Substitutions in a minibinder against endopeptidase La

The target is endopeptidase La, the ATP-dependent protease also called Lon. The sequence used here may cover just one domain.

Target sequence: METSLSRGKGNLTLTGNLGEVMKESAVIALEYLKAHASLLNLPETFAEKWNIHIHVPEGAIPKDGPSAGITMAVSIASAFTQRKVKKYVAMTGEITLRGKVLPVGGIKEKILAAKRAGIKVIVLSEHNRKDVEEIQEKYVKGLKFKYVSTIMDVLDHVLLQQKVANPRIIEFE

The site combines helices, strands and loops, with small and nonpolar side chains bordered by lysines and arginines. The binder has 75 residues, forming a helix, three strands and a second helix.

Starting binder: DEELADEIVDILREEMVERYGLDDVDPDYPLVGDIDEDGTVYLYALLPNKDTGELEFYIQEMPLDALREEVERRR

The predicted pose of the binder on its target:
């Protein structure tokens, strides 16, 4: 999956092998960030001067899964703010037009895989709390769970104040 | 532990560079976005395309078992 930011009239371009859920998630992520730009210290018009291009190359076959929206929102926010994203975090959840993060299935398997990968922090919907509580303590011990309700809650947990090492100057005029 | 997670990210970053022909991947950009229920680990990076000035979103994936095997091989 490729997301590009070019100077233009605020277009979001979606090309390549995108499933319908992933396309909807991309639109939702951008619209939510535009509606909440002030919370990111961005002008309300931040996207109007830039084109964003999300392209899934022919050789990349990501699943058409509901959790891509969270990743897209974080990536877009990071790109416009030039702020770093927290390492060693797994994120899951489906996003809605109102900026909510909904529960998803497969939580036990995802948590077990994350732990086996050395991940320490998992961001997920508050409505998935019951799924975590069903897992034997030995498998969740040592993990920190960040239960979120909104896309902004996700950004509060994973978007750091620190800028990337070589920040680009992003002009919003 | 964190050492394992760092080693896994390093492998995925190297594979991403190879897959997309990238010159330089700042370790501060890649992020683990999702680990699916079958154990596939996804690394995401939002990187500038130096030819267009656009930011492009790259994905690299690999099964966790393959990643852990490669970590052991490197150790």
């Amino acid at each position: 999956m490729e997301t590009s930011l070019s100077r233009g009239k605020g277009n979001l371009t979606l090309t390549g092998n995108l499933g319908e859920v992933m396309k909807e998630s991309a639109v939702i992520a951008l619209e939510y960030l535009k509606a909440h730009a002030s919370l990111l210290n961005l002008p309300e018009t931040f996207a109007e001067k830039w084109n964003i291009h999300i392209h899934v190359p022919e050789g990349a076959i990501p699943k058409d899964g509901p959790s891509a929206g969270i990743t897209m929102a974080v990536s877009i926010a990071s790109a416009f703010t030039q702020r770093k994203v927290k390492k060693y975090v797994a994120m899951t959840g489906e996003i809605t037009l109102r900026g909510k993060v909904l529960p998803v299935g497969g939580i036990k398997e995802k948590i077990l895989a994350a732990k086996r990968a050395g991940i320490k922090v998992i961001v997920l919907s508050e409505h998935n709390r019951k799924d975590v509580e069903e897992i034997q303590e030995k498998y969740v011990k040592g993990l920190k769970f960040k239960y979120v309700s909104t896309i902004m809650d996700v950004l509060d947990h994973v978007l750091l104040q620190q800028k990337v090492a070589n920040p680009r100057i992003i002009e919003f005029e | 532990d964190e050492e394992l997670a760092d080693e896994i990210v390093d492998i995925l970053r190297e594979e991403m560079v190879e897959r997309y022909g990238l010159d330089d991947v700042d370790p501060d950009y890649p992020l683990v976005g999702d680990i699916d229920e079958d154990g596939t680990v996804y690394l995401y990076a939002l990187l500038p395309n130096k030819d267009t000035g656009e930011l492009e979103f790259y994905i690299q994936e690999m099964p966790l078992d393959a990643l852990r095997e490669e970590v052991e091989r490197r150790r």

All structures and outcomes here are computed, and none is measured. Each mutant is made from the working design, the best one up to that point, which at first is the starting binder. Target residues are always marked as such; all others are the binder's.

1. Q: What happens on changing Phe57 to Asn, in the third strand? A: The mutant ranks lower and is dropped. Phe57 rests against target Met1, Glu2, Thr3 and Ser75, pairing its backbone with the target's N-terminal stretch. With Asn, the binder cannot be placed reliably, perhaps because a small polar amide replaces too little of the ring's nonpolar surface.

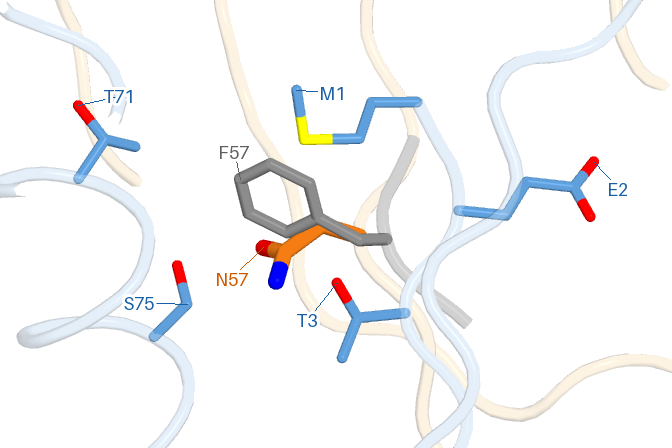
Phe57 to Asn on the earlier pose, with the old side chain gray, the new one orange, and target Met1, Glu2, Thr3 and Ser75 blue. Only one of the repeated predictions is pictured each time, with dashes for its possible hydrogen bonds; the discussion ignores those that don't recur across predictions.

2. Q: What about Asp6 to Asn in the first helix, Tyr29 to Lys in a loop, and Val32 to Ile and Phe57 to Leu in the strands? A: They are predicted to be tolerated, without gain, and are not kept. Asn6 retains the hydrogen bond to target Tyr88, Lys29 still meets target Val164, and Ile32 stays peripheral. Leu57 settles against target Ile54 and Met72, suggesting that this position needs nonpolar bulk more than an aromatic ring.

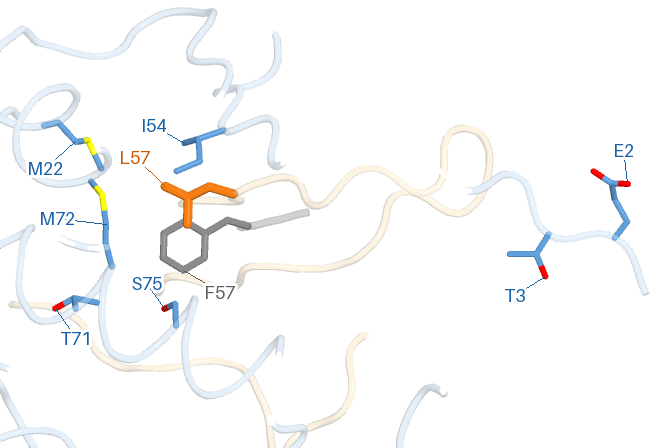
Phe57 to Leu, with target Thr3, Ile54, Met72 and Ser75.

3. Q: How do Leu4 to Met and Arg68 to Asn in the helices fare alongside Tyr44 to His and Leu55 to Asn in the strands? A: The set is a predicted loss and is discarded. Met4 and His44 keep their partners. Position 55 trades backbone pairing with target Ser4 and packing against target Leu5 for hydrogen bonds to target Gln82 and Asn166. Position 68 loses its hydrogen bond to target Arg116, and Asp28 its salt bridge to target Lys84. Any of these could contribute.

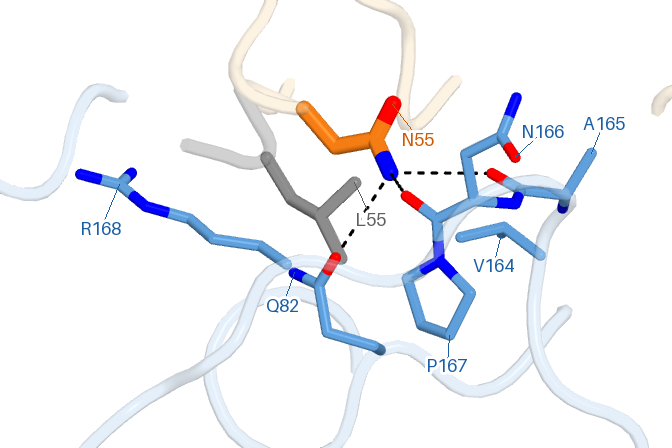
Leu55 to Asn on the new pose, with target Gln82, Asn166 and Arg168.

4. Q: What does Val32 to Trp do in the first strand? A: It ranks about level, so Val stays. Val only grazes target Met91, and the much larger indole only grazes target Thr71 and Met91, so its bulk apparently adds little packing. Asp36 loses its salt bridge to target Lys63.

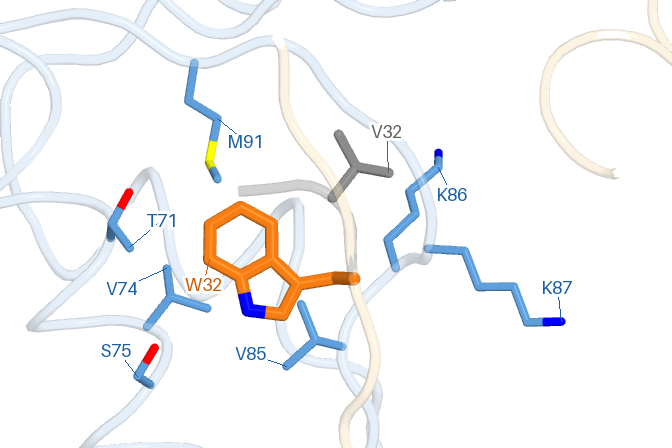
Val32 to Trp on the new pose, with target Thr71, Val85 and Met91.

5. Q: How does Glu37 to Tyr, in the loop after the first strand, compare? A: By the model, binding is about equally likely, and Glu remains. Contact moves from target Gly106 to target Asp64 and Glu109. Neighbouring Asp36 exchanges its salt bridge for hydrogen bonds to the target backbone but approaches the like-charged target Asp64. These effects may cancel.

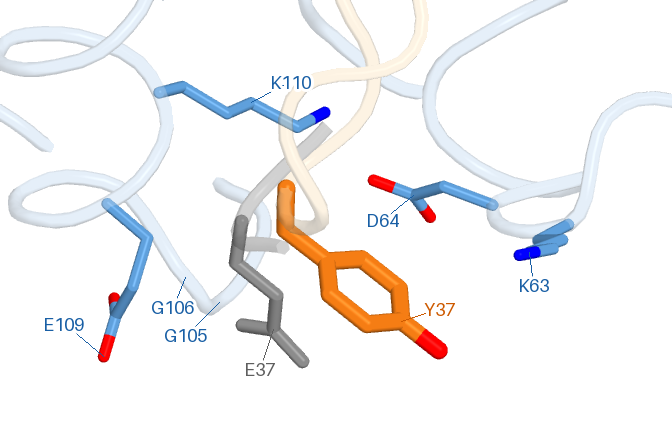
Glu37 to Tyr, with target Asp64, Gly106 and Glu109.

6. Q: And Asp34 to Gln, in the first strand? A: It is expected neither to help nor to hurt, and is not adopted. A salt bridge with target Lys110 gives way to a hydrogen bond with the backbone of target Asp64. The charge seems replaceable by another polar contact.

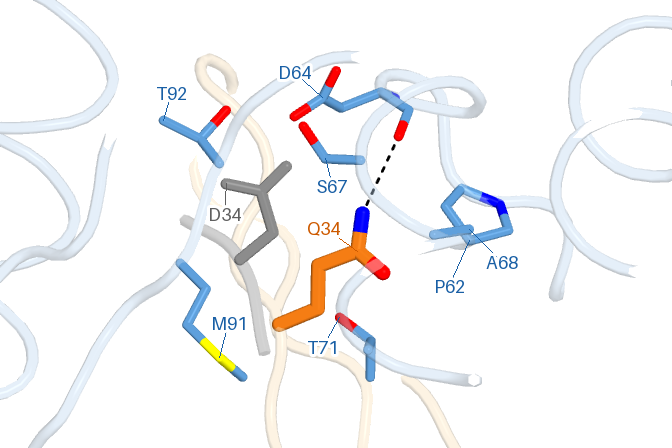
Asp34 to Gln, with target Asp64, Ser67 and Thr92.

7. Q: What comes of Leu46 to Lys in the second strand with Glu56 to Val in the third? A: The pair is predicted to be severely damaging and is dropped. Leu46 lies against target Thr3, Ser75 and Ala79, while Glu56 pairs its backbone with target Thr3. The mutant yields no dependable complex. Burying a charge at position 46 is a plausible cause, though neither substitution is tested alone.

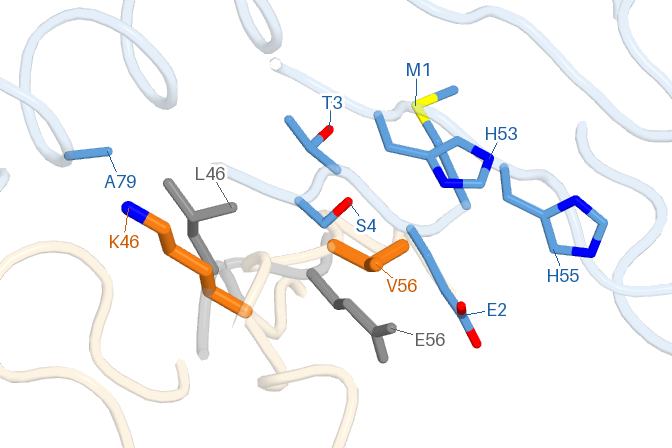
Leu46 to Lys and Glu56 to Val on the earlier pose, with target Glu2, Thr3 and Ala79.

8. Q: What if the third strand takes Glu56 to Arg and Tyr58 to Ile? A: The rank is essentially unchanged, and the working design stands. Both positions give up backbone bonds to the target's N-terminus and merely brush target His53 and His55 as the binder shifts. Asp6 gains a salt bridge to target Lys87 while Asp38 loses one to target Lys63. Removing the acid beside target Glu2 brings no evident net benefit.

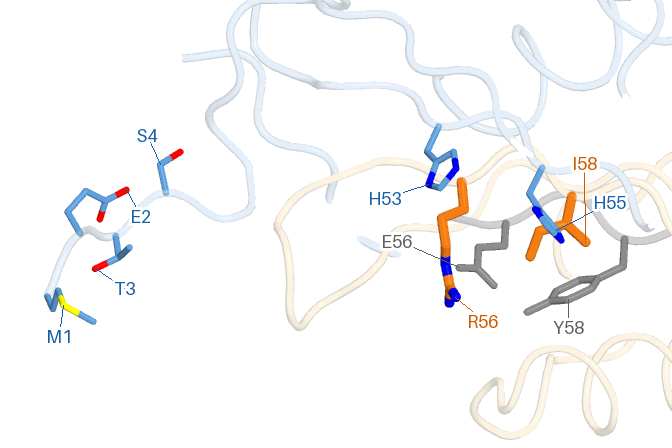
Glu56 to Arg and Tyr58 to Ile, with target Met1, Glu2, His53 and His55.

9. Q: How do the strands respond to Asp34 to Gly, Leu46 to Ala, Leu55 to Pro and Met62 to Ile? A: This mutant ranks far lower and is rejected. Its placement is uncertain, so only the old contacts offer clues. Gly removes the charge facing target Lys110, Ala shortens the reach toward target Ser75 and Ala79, and Pro lacks the backbone NH used in strand pairing. Met62 has no consistent contact to lose.

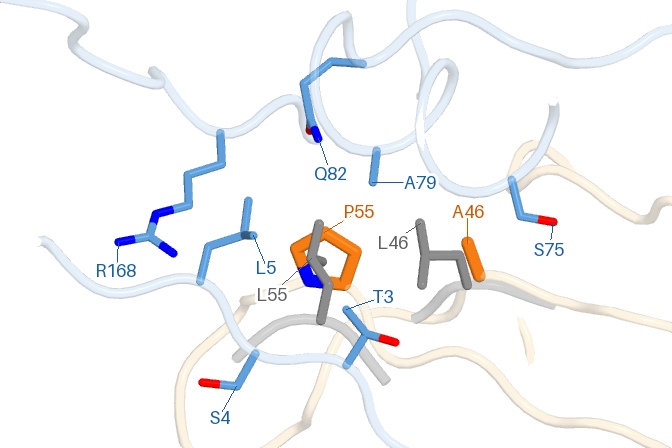
Leu55 to Pro and Leu46 to Ala, with target Ser4, Leu5, Ser75 and Ala79.

10. Q: What is the effect of Val32 to Met, in the first strand? A: There is no predicted gain or loss, so Val stays. Either side chain only skims target Met91. As with Ile and Trp, the position seems too marginal to discriminate among nonpolar residues.

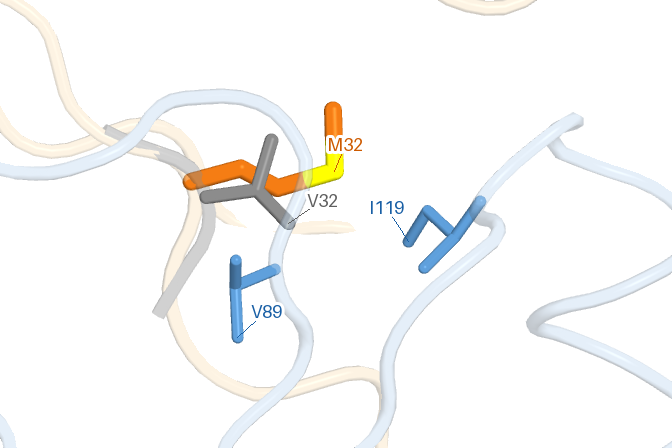
Val32 to Met, with target Val89 and Ile119.

11. Q: What follows from Leu31 to Pro, Leu55 to Pro and Phe57 to Tyr in the strands, plus Glu37 to Asp in a loop? A: Binding is far less likely, by the model, and none is kept. Leu55 and Phe57 normally pair with the target's backbone, Leu31 brushes target Val85, and Glu37 meets target Gly106. No convincing arrangement emerges for the mutant. Two prolines could disrupt the sheet, although the other substitutions may share the blame.

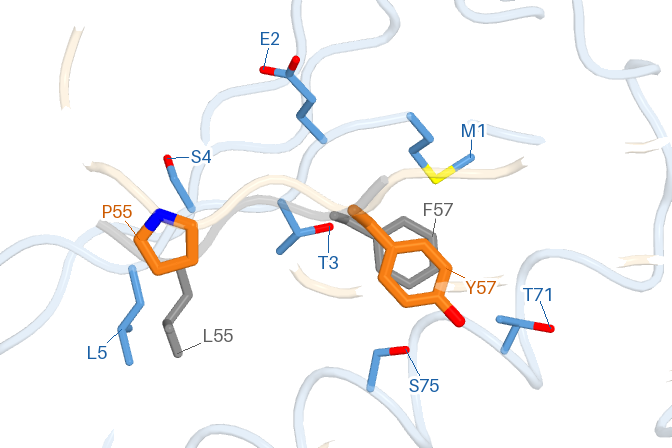
Phe57 to Tyr and Leu55 to Pro on the earlier pose, with target Thr3, Ser4, Leu5 and Ser75.

12. Q: How about Leu31 to Ile in the first strand with Leu55 to Asp in the third? A: The pair is predicted to be tolerated but no better, and is set aside. Position 31 goes from slight contact to nestling against target Val74, Ser75 and Val85. Asp55 still touches target Leu5, pairs its backbone with target His53 and forms a salt bridge with target Arg168, which may compensate for its lost nonpolar surface.

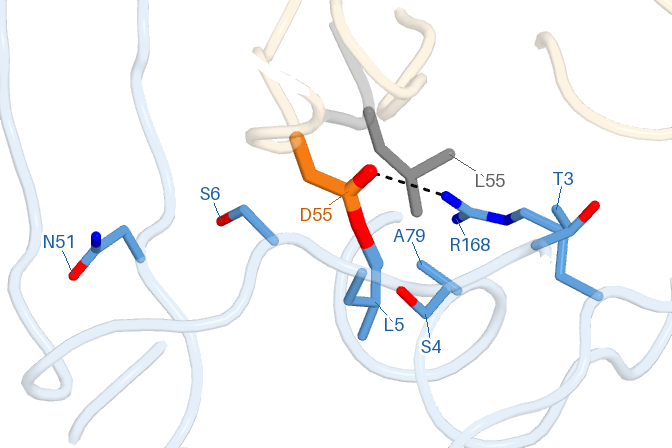
Leu55 to Asp, with target Leu5, Ser6 and Arg168.

13. Q: What do Asp1 to Ser and Asp28 to Gln in loops do together with Arg19 to Leu and Leu64 to Arg in the helices? A: They bring a large predicted loss and are discarded. Asp1 is peripheral, but Arg19 hydrogen-bonds to target Gly59, Asp28 pairs with the charge of target Lys84, and Leu64 leans on target Ala113, Arg116 and Ala117. The mutant has no trustworthy placement. Repulsion between Arg64 and target Arg116 is one possible reason, and the missing salt bridge another.

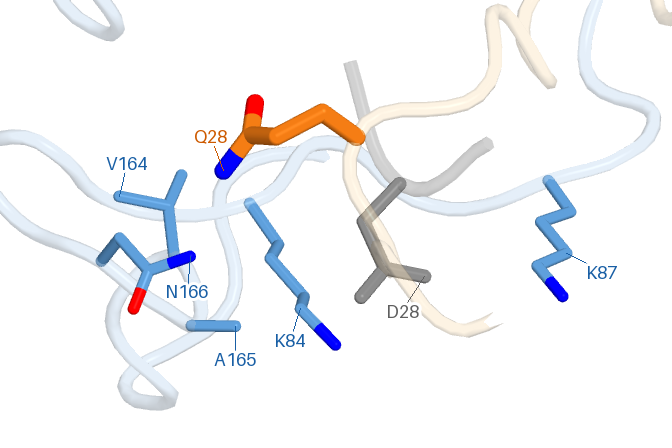
Asp28 to Gln, with target Lys84, Val164 and Asn166.

14. Q: Where does Phe57 to Asp in the third strand, with Leu64 to Tyr in the second helix, leave the design? A: The combination is expected to hurt greatly and is dropped. Both original residues supply nonpolar packing, and the mutant's position on the target is unresolved. Asp57 fits the pattern suggested by Asn, that small polar residues suit this spot poorly, but Tyr64 might also crowd the helix around target Ala113.

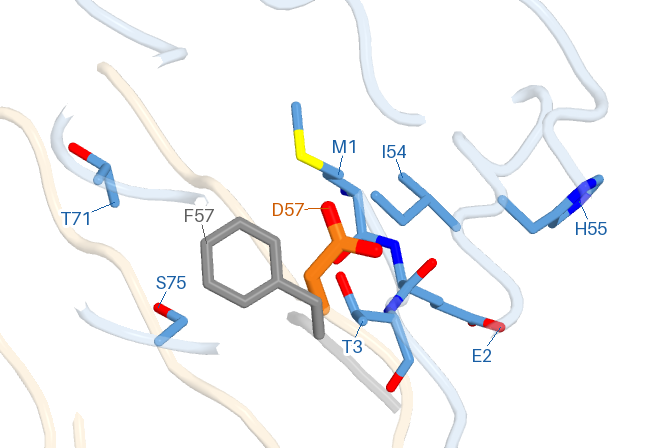
Phe57 to Asp on the earlier pose, with target Thr3, Ile54 and Ser75.

15. Q: What about Tyr20 to Phe in the first helix with Tyr29 to Arg in the following loop? A: The mutant ranks higher and becomes the working design. Phe20 sits against target Pro57, which Tyr only brushes. Arg29 keeps the contact with target Val164 and adds hydrogen bonds to target Gln82 and the backbone of target Asn166, despite nearby target Arg168. Leu31 also gains packing with target Thr71 and Val74, and Leu55 with target Trp50. Either substitution, or both, could be responsible.

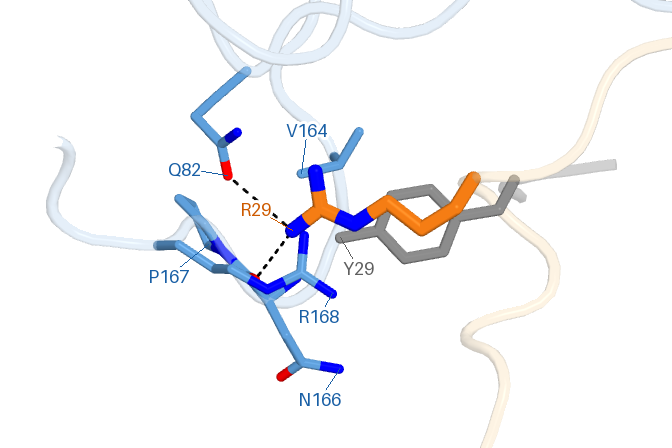
Tyr29 to Arg, with target Gln82, Val164, Asn166 and Arg168.

16. Q: What does Leu31 to Ile, in the first strand, do by itself? A: It is predicted to be advantageous and is carried forward. Both isomers meet target Thr71, Val74, Ser75 and Val85, and Pro48 gains contact with target Leu5, so the contacts explain little. Beta-branched Ile may suit the strand better. Its level result in mutant 12 could reflect the accompanying Asp55 or the earlier background.

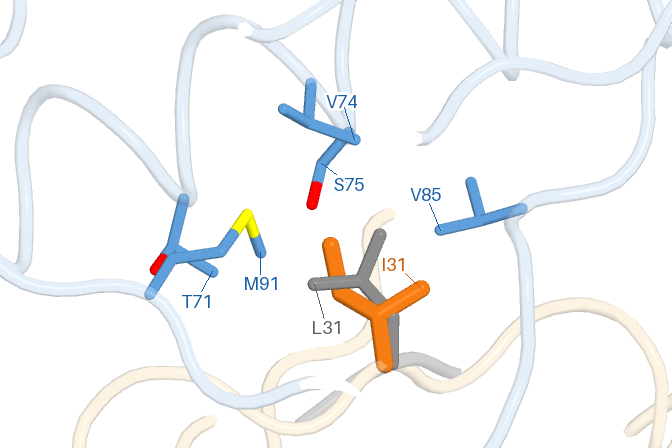
Leu31 to Ile, with target Thr71, Val74, Ser75 and Val85.

17. Q: How do Ile31 to Phe, Pro48 to Gln and Leu55 to Pro in the strands fare with Leu64 to Ala in the second helix? A: The predicted loss is large, and the working design stands. In that design Leu55 now pairs its backbone with target Asn51 and His53. Pro keeps only the latter bond, consistent with its missing NH, and touches target Trp50 in place of target Ile52 and Phe80. Gln48 and Ala64 hardly reach the target, and Asp34 loses hydrogen bonds to target Ser67 and Thr92. Phe31 keeps most of its partners. The cost cannot be assigned to one substitution.

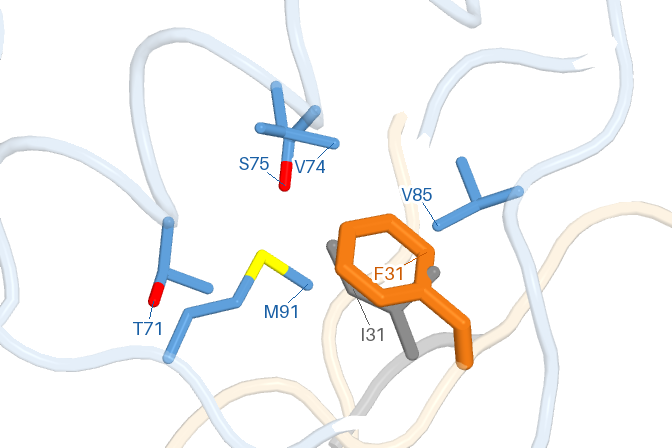
Ile31 to Phe, with target Val74, Ser75, Val85 and Met91.

18. Q: What comes of Arg19 to Glu and Arg68 to Tyr in the helices, with Pro30 to Ser and Gln60 to Met in the strands? A: Together they are expected to help, and all are kept. Where Arg19 makes only glancing contact, Glu19 lies against target Pro57 and hydrogen-bonds to the backbone of target Glu58. Tyr68 preserves the packing and hydrogen bond with target Arg116 while removing a like charge, which may ease repulsion. Ser30 makes no lasting contact, and Met60 only grazes target Pro57. Ile35 gains packing with target Ala90 and Ile119, while Leu4 leaves target Ala117. The credit belongs to the set.

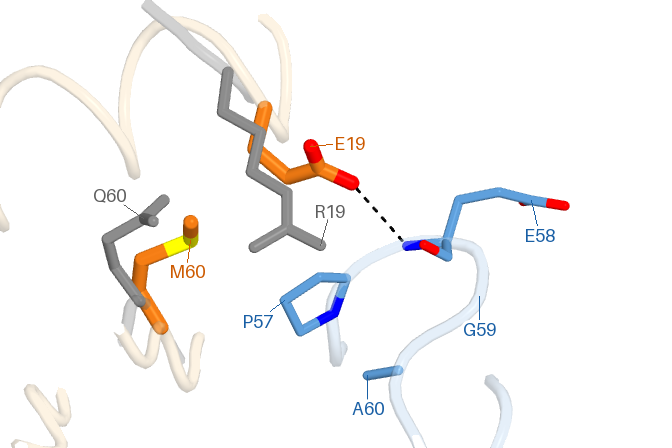
Arg19 to Glu and Gln60 to Met, with target Pro57, Glu58, Gly59 and Ala60.

The best design overall is mutant 18, which ranks far higher than the start and has a confidently predicted interface. It carries Arg19 to Glu, Tyr20 to Phe, Tyr29 to Arg, Pro30 to Ser, Leu31 to Ile, Gln60 to Met and Arg68 to Tyr.

Final binder: DEELADEIVDILREEMVEEFGLDDVDPDRSIVGDIDEDGTVYLYALLPNKDTGELEFYIMEMPLDALYEEVERRR

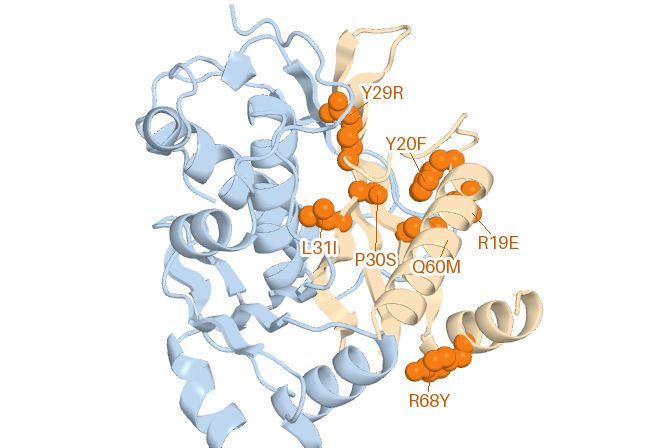
The final complex, with the target pale blue, the binder pale orange, and side chains that differ from the start as orange spheres.

The predictions favor a binder whose third strand pairs, through positions 55, 57 and 59, with the backbone of target Asn51, His53 and His55. Beside that pairing they favor nonpolar side chains against the target helix running through Thr71 to Ala79: Ile at 31, Leu at 46, and Phe or possibly Leu at 57. Ile35 and Leu64 cover the patch around target Ala113.

At the rim, the favored combination has Glu19 and Phe20 beside target Pro57, Arg29 bonding to target Gln82 and Asn166, and uncharged Tyr68 beside target Arg116, though none is tested alone. Aspartates at 6, 28, 34 and 65 meet the target's positive charges, with neutral amides tolerated at 6 and 34. Positions 32 and 37 allow some latitude.

The predictions disfavor small polar residues at 57. On the less direct evidence of combined substitutions, they also argue against proline at 55, Lys or Ala at 46, and Arg, Tyr or Ala in place of Leu64.